Designing an antibody Fv against the Geobacillus G39P N-terminal domain

This site asks a binder to meet both charges and a nonpolar surface within a small area. The target, a Geobacillus protein containing the replicative helicase inhibitor G39P N-terminal domain, presents an acidic loop beside helices bearing lysines and hydrophobic side chains. All structures and binding outcomes here are computed, not measured.

Target: MTKKETALLLKHIYALYPNNFPIDEDVLPAMIETWTEVLKDRKYEEIFERLVQYAKENRFPPTPADLCYKEIKPPYFEEYVHDPNAGEDW

Starting Fv: VH: EVQLVESGGGLVQPGGSLRLSCAASGFTDDDFYVHWVRQAPGKGLEWVARIYNLMDIRRYADSVKGRFTISADTSKNTAYLQMNSLRAEDTAVYYCARAKVGRELGVNFLFYWGQGTLVTVSS VL: DIQMTQSPSSLSASVGDRVTITCRASQDIYKYGKNRLAWYQQKPGKAPKLLIYWADRLQSGVPSRFSGSGSGTDFTLTISSLQPEDFATYYCQQGYSLPLTFGQGTKVEIK

Computed backbone of the complex, before any changes:
Amino acid sequence: MTKKETALLLKHIYALYPNNFPIDEDVLPAMIETWTEVLKDRKYEEIFERLVQYAKENRFPPTPADLCYKEIKPPYFEEYVHDPNAGEDW
Amino acid sequence: EVQLVESGGGLVQPGGSLRLSCAASGFTDDDFYVHWVRQAPGKGLEWVARIYNLMDIRRYADSVKGRFTISADTSKNTAYLQMNSLRAEDTAVYYCARAKVGRELGVNFLFYWGQGTLVTVSS
Amino acid sequence: DIQMTQSPSSLSASVGDRVTITCRASQDIYKYGKNRLAWYQQKPGKAPKLLIYWADRLQSGVPSRFSGSGSGTDFTLTISSLQPEDFATYYCQQGYSLPLTFGQGTKVEIK
Repeated sequence: MTKKETALLLKHIYALYPNNFPIDEDVLPAMIETWTEVLKDRKYEEIFERLVQYAKENRFPPTPADLCYKEIKPPYFEEYVHDPNAGEDW
Repeated sequence: EVQLVESGGGLVQPGGSLRLSCAASGFTDDDFYVHWVRQAPGKGLEWVARIYNLMDIRRYADSVKGRFTISADTSKNTAYLQMNSLRAEDTAVYYCARAKVGRELGVNFLFYWGQGTLVTVSS
Repeated sequence: DIQMTQSPSSLSASVGDRVTITCRASQDIYKYGKNRLAWYQQKPGKAPKLLIYWADRLQSGVPSRFSGSGSGTDFTLTISSLQPEDFATYYCQQGYSLPLTFGQGTKVEIK
């Protein structure tokens, strides 16, 4: 993800959790920079979909770790072969 | 070599409008905090507005809220101040200034300043 | 809004003098481990220039005769040996919260 995509993600998290995800404008550039580093090997569309699923079940905002995990188990998919070098090692 | 250049100042009647521009060069990052600060003749400094372009977060002094609009064009590395419903008390030199953006934040400290552009609101 | 009060409003001093300017905030402006205070120098007809941020951090390219101190609500700008080029107006500014607010300025004149 780029810094621009990370900024958009943070806007969505704030929109979902305005009382529990305070935006401190003093630290916001640093927050974008560090979240971008954690998420640099991920695709925005995939992280955004995970945010949506997370928000259906959680009253509190996610950490970067809550949006990152190593494996997805889909209910009706064929056996999924893990690519050790792609975004699938999340 | 970083540089900020304001433009768009001039003489305008009360109730009129002006648009100020703040063009930046020599900065390597696409994201910025830009402030507008004004100084009435013989007076001190007054903060007017701030924008963070990456998040489109806009903040205003109460004295200009509803009349002024800060904006940015990231592709031109330029910030703007649209001033509507101008009053005599808006007469000032308008400076644009940039904070540093990064992990060591001083988003509310003004590291880089333009030369200023004069706005005169008079009948 | 945080009010910033400078003292004195003006002063006259000779080249080589030690000059101190004080700034008081109407509330504590310490957060995230730093005092949110800056000092600016402005010469007639010119834009302000940042001297000091975080109350005591000297900006790059600013002479070492300038220093800042203080914490919480009370802050001081010191010029250890006044030079002819230091004739200017000096402003403190809090960066703790919006609106940003400046002191009323201190005009430094050379005798």

Numbering is sequential along each chain. Binder residues are marked VH or VL, and unmarked residues are the target's. Each design edits the working design, initially the starting Fv, and is compared with it.

With VH arginine 50 to isoleucine and VH arginine 59 to serine, predicted affinity diminishes. Both arginines formed salt bridges with Glu25, and neither replacement keeps a steady contact. VH Tyr33 also loses its hold on Glu25 and Pro29. New salt bridges to Lys11 and Asp24 apparently cannot make up for leaving Glu25 unpaired.

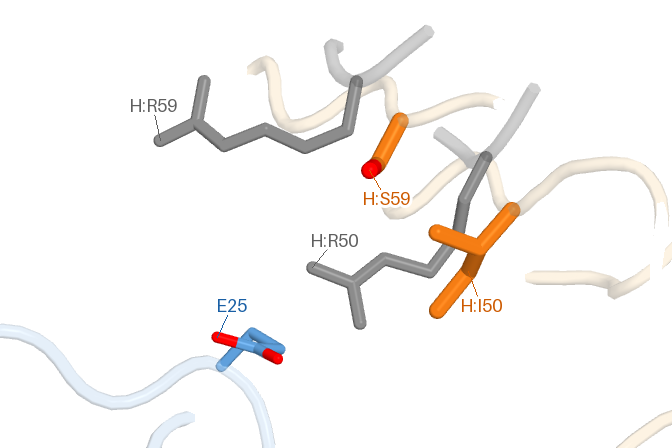
VH arginine 50 to isoleucine and arginine 59 to serine near Glu25, with old side chains gray, new ones orange and target residues blue. Throughout, dashed lines are the polar contacts of just the one model drawn; some don't hold up in repeat predictions, and the text doesn't count them.

Under VH aspartate 31 to tryptophan and VL tyrosine 32 to arginine, the modelled interaction is disfavoured. The tryptophan packs against Lys3 and Lys4 but gives up the salt bridge to Lys3. The arginine trades a hydrogen bond to Asp24 for a salt bridge, while VH Arg103 loses Glu33. Either edit could be responsible.

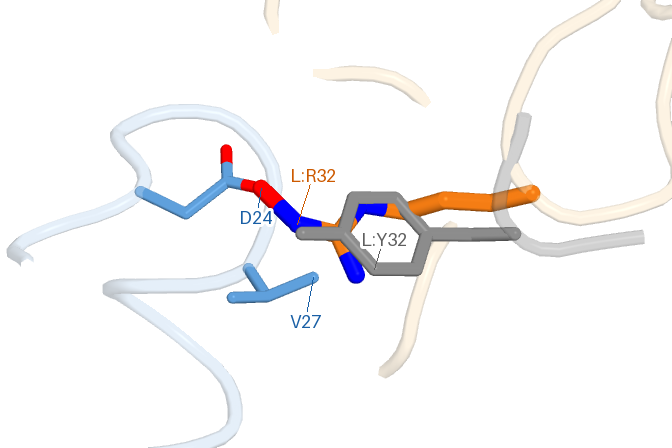
VL tyrosine 32 to arginine, with Asp24 and Val27.

VH leucine 54 to isoleucine with VL lysine 34 to tyrosine gives a binder predicted to be on par with the working design. The isoleucine keeps Lys3, Lys4 and Ala7 but no longer reaches Ile32. Neither residue at VL 34 makes steady contact. The edits are not kept.

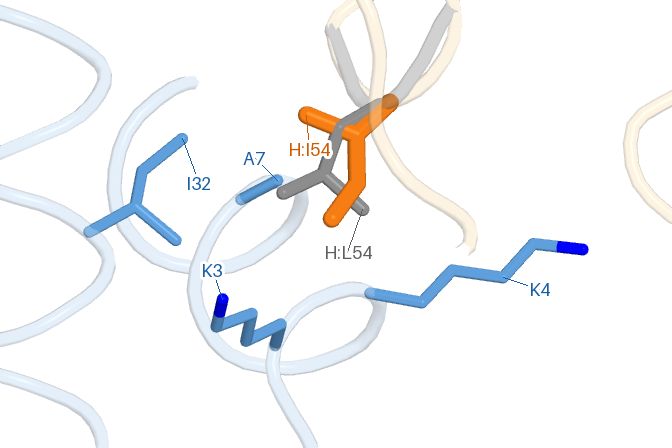
VH leucine 54 to isoleucine, the old binder laid onto the new pose, with Lys3, Lys4, Ala7 and Ile32.

Swap in VH leucine 54 to isoleucine and VH valine 101 to isoleucine, and the binder is predicted to end up stronger. VH Ile54 packs as in the previous design, VH Ile101 rests on Pro29 as the valine did, and VH Arg103 loses Glu33. The larger side chain may fit Pro29 better, but the contacts do not explain the gain. This becomes the working design.

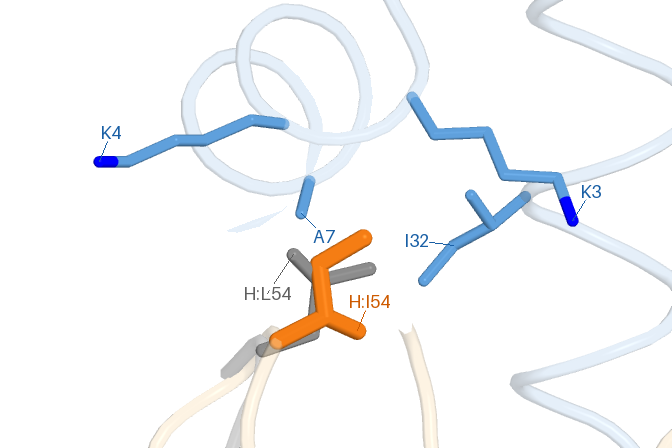
VH leucine 54 to isoleucine, with Lys3, Lys4, Ala7 and Ile32.

For VH aspartate 31 to glutamate and VH tyrosine 52 to phenylalanine, predicted binding worsens. The glutamate preserves the salt bridge to Lys3. The phenylalanine keeps Leu28 and Ile32 but loses Pro29, so the hydroxyl may help seat the ring, though the longer acid could also carry a cost.

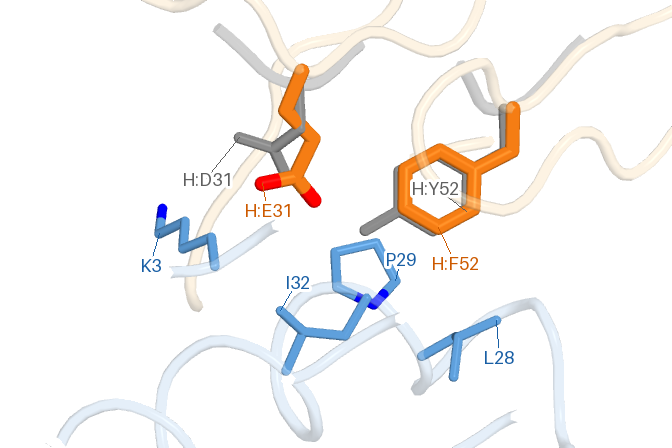
VH tyrosine 52 to phenylalanine and aspartate 31 to glutamate, with Lys3, Leu28, Pro29 and Ile32.

After VH arginine 50 to serine and VL tyrosine 32 to arginine, computed affinity falls. The new arginine bridges both Asp24 and Asp26, but the serine abandons Glu25, and VH Tyr33 again loses its contacts. Added charge pairing elsewhere on the loop seems a poor substitute for the bridge to Glu25.

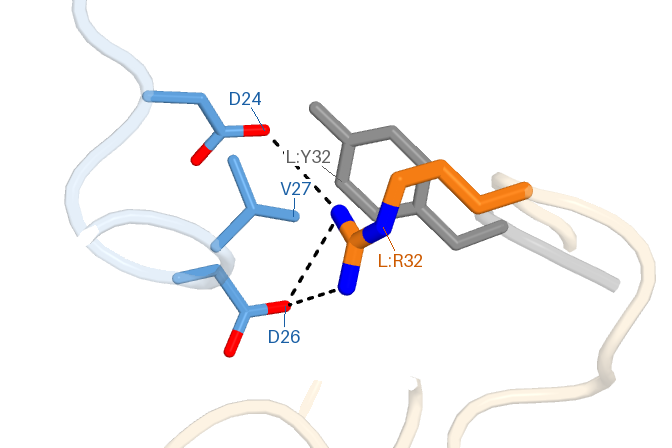
VL tyrosine 32 to arginine, with Asp24, Asp26 and Val27.

Under VH isoleucine 57 to phenylalanine and VL lysine 31 to leucine, the predicted interaction is strongly disfavoured. The ring lies against Lys11 and Leu28, whereas the isoleucine lay against Glu25. The leucine cannot keep the salt bridge to Asp26, and although VL Arg36 takes it over, VL Tyr32 loses its hydrogen bond to Asp24. Both edits plausibly loosen the grip on the acidic loop.

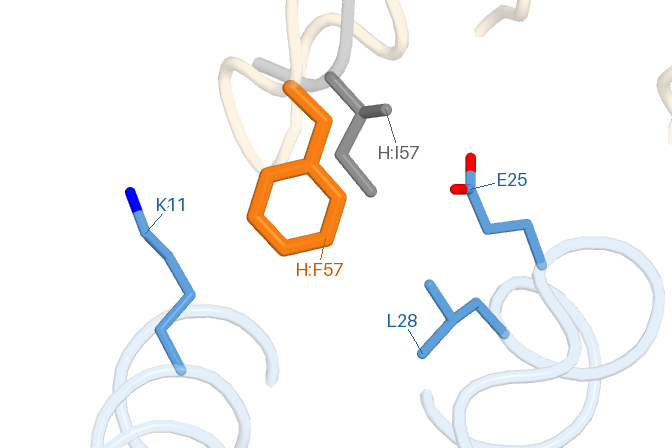
VH isoleucine 57 to phenylalanine, with Lys11, Glu25 and Leu28.

VH tyrosine 33 to proline with VH leucine 105 to isoleucine is expected to make a poorer binder. The proline loses the tyrosine's hydrogen bond to the Glu25 backbone and its packing on Pro29, and VH Ile101 also slips off Pro29. VH Ile105 meets Val27 more firmly than the leucine did, evidently without compensating.

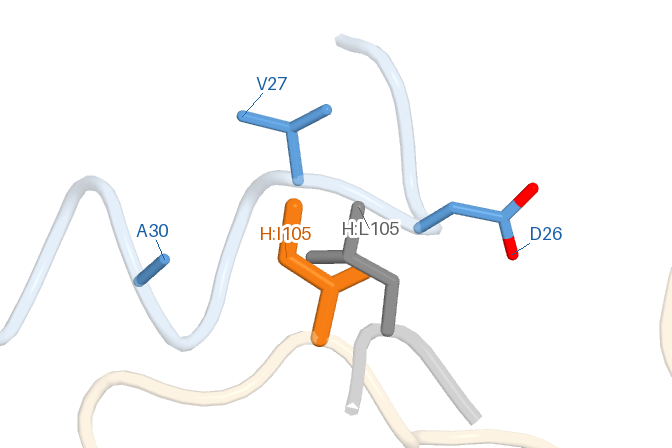
VH leucine 105 to isoleucine, with Asp26, Val27 and Ala30.

Bring in VH tyrosine 33 to isoleucine and VH glycine 106 to arginine, and predicted binding strengthens. The isoleucine only grazes Pro29, so the tyrosine's contacts appear dispensable, and the proline's cost may have been backbone strain. The arginine, like the glycine, has no steady partner. VH Ile101 eases off Pro29, but VH Gly102 gains a backbone-to-backbone hydrogen bond with Ala30 and VH Leu105 packs against Val27. A reseated CDR-H3, or extra positive charge near an acidic surface, could explain the gain. Both edits join the working design.

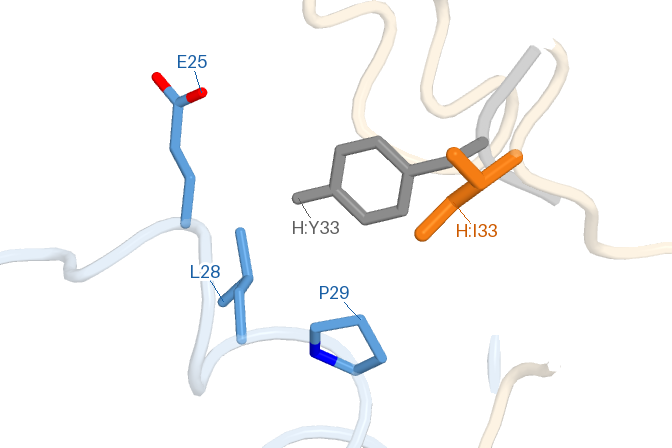
VH tyrosine 33 to isoleucine, with Glu25, Leu28 and Pro29.

With VH tyrosine 52 to aspartate and VH arginine 59 to leucine, modelled binding worsens sharply. A short carboxylate, likely ill suited to this nonpolar patch, merely brushes Pro29 where the ring covered Leu28, Pro29 and Ile32. The leucine touches Glu25 without pairing its charge, and VH Arg50 moves its salt bridge to Asp26, leaving Glu25 with neither bridge.

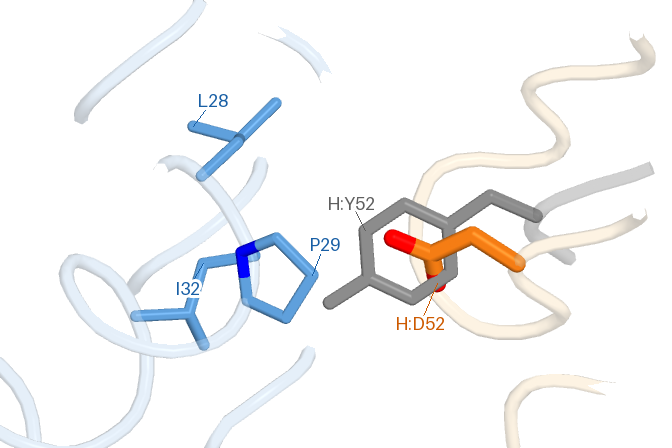
VH tyrosine 52 to aspartate, with Leu28, Pro29 and Ile32.

Predicted affinity for VH leucine 105 to proline and VL tyrosine 96 to leucine is about that of the working design. Packing on Val27 and the tyrosine's faint contact with Asp26 disappear. New salt bridges from VL Lys31 to Asp24 and VL Arg36 to Asp26 may offset this. Neither edit is kept.

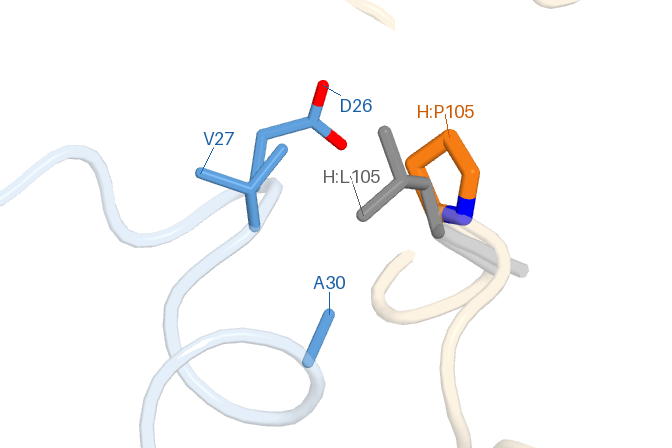
VH leucine 105 to proline, with Asp26, Val27 and Ala30.

Under VH isoleucine 33 to asparagine and VL tyrosine 96 to aspartate, the computed interaction is disfavoured. The contacts change too little to explain it: the asparagine drops a light touch on Pro29, and the aspartate, like the tyrosine, only skims Asp26. An added acid near the acidic loop is one possible cause.

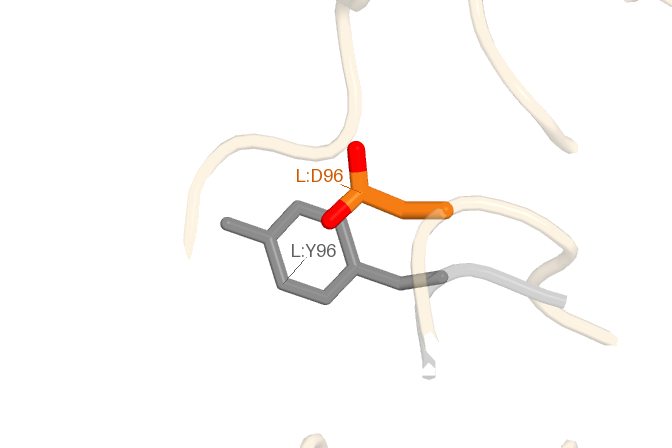
VL tyrosine 96 to aspartate, with no target residue close enough to be drawn.

VH glycine 102 to alanine with VH asparagine 108 to aspartate is predicted to make a far poorer binder. The backbone hydrogen bond to Ala30 disappears, perhaps because it needs glycine's small size or flexibility. The aspartate puts a negative charge beside Asp26, where the neutral amide made slight contact, and probably repels it.

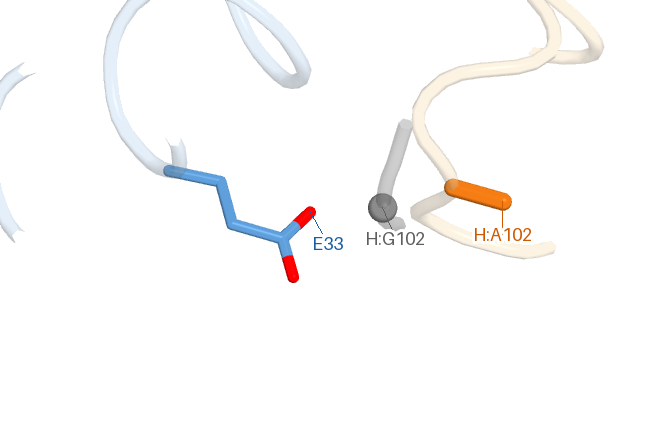
VH glycine 102 to alanine, with Glu33.

Swap in VH valine 34 to alanine and VH isoleucine 101 to valine, and expected binding stays much the same. VH 34 has no steady contact either way, and both residues at VH 101 only graze Pro29. Isoleucine there seems inessential in this setting, but the working design is unchanged.

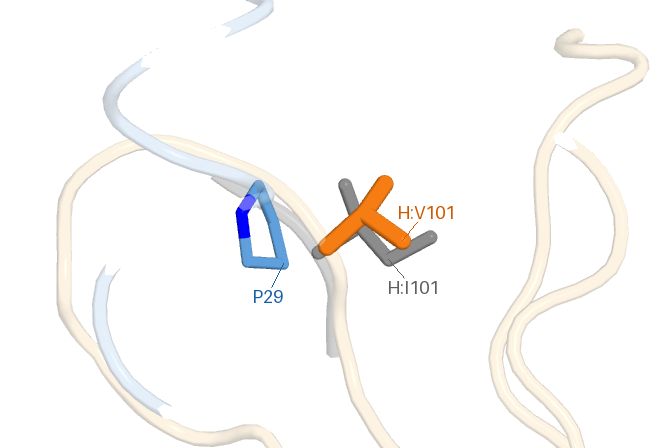
VH isoleucine 101 to valine, with Pro29.

For VH tyrosine 52 to leucine and VH isoleucine 57 to phenylalanine, predicted binding worsens greatly. The leucine keeps Leu28 and picks up Glu25 but loses Pro29 and Ile32. The phenylalanine spreads from Glu25 onto Ile23 and Leu28, and VH Asp31 loses its bridge to Lys3. The new packing seems to come at the price of displacing CDR-H2.

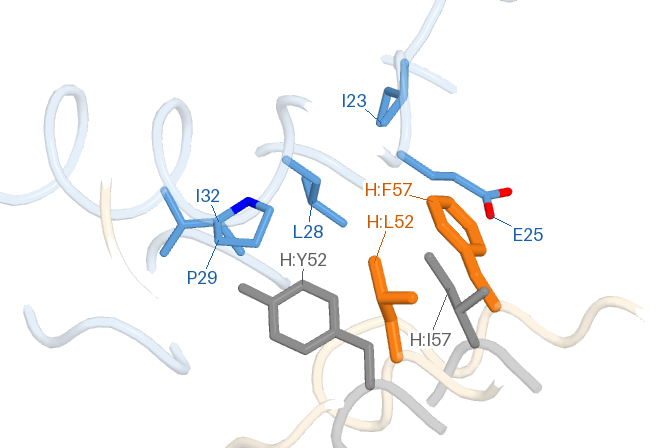
VH tyrosine 52 to leucine and isoleucine 57 to phenylalanine, with Ile23, Glu25, Leu28, Pro29 and Ile32.

The best design overall carries VH tyrosine 33 to isoleucine, leucine 54 to isoleucine, valine 101 to isoleucine and glycine 106 to arginine. It is predicted to bind far better than the start, with a confidently modelled interface.

Final Fv: VH: EVQLVESGGGLVQPGGSLRLSCAASGFTDDDFIVHWVRQAPGKGLEWVARIYNIMDIRRYADSVKGRFTISADTSKNTAYLQMNSLRAEDTAVYYCARAKIGRELRVNFLFYWGQGTLVTVSS VL: DIQMTQSPSSLSASVGDRVTITCRASQDIYKYGKNRLAWYQQKPGKAPKLLIYWADRLQSGVPSRFSGSGSGTDFTLTISSLQPEDFATYYCQQGYSLPLTFGQGTKVEIK

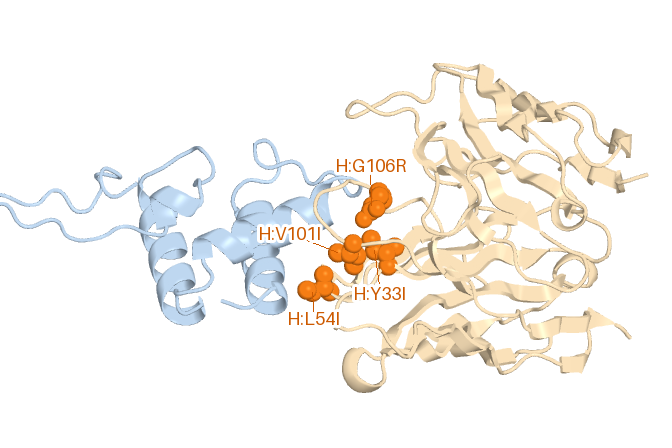
The final complex, target pale blue and binder pale orange, with side chains that differ from the start as orange spheres.

Because the edits come in pairs, preferences at single positions are inferences. The predictions favour positive charge against the acidic loop, with VH Arg50 and Arg59 on Glu25 and VL Lys31 on Asp26, alongside VL Tyr32 hydrogen bonding to Asp24 and VH Asp31 pairing with Lys3. On the helices they favour tyrosine at VH 52 over Leu28, Pro29 and Ile32, flanked by nonpolar VH Ile54 and Met55. They also favour isoleucine at VH 33 and 57, and a CDR-H3 with VH Gly102 against Ala30 and VH Val107 on Asp26 and Pro29. VH 101 and 105 look more tolerant. The predictions argue against removing the arginines on Glu25, replacing VH Tyr52, putting phenylalanine at VH 57 or adding acids near Asp26.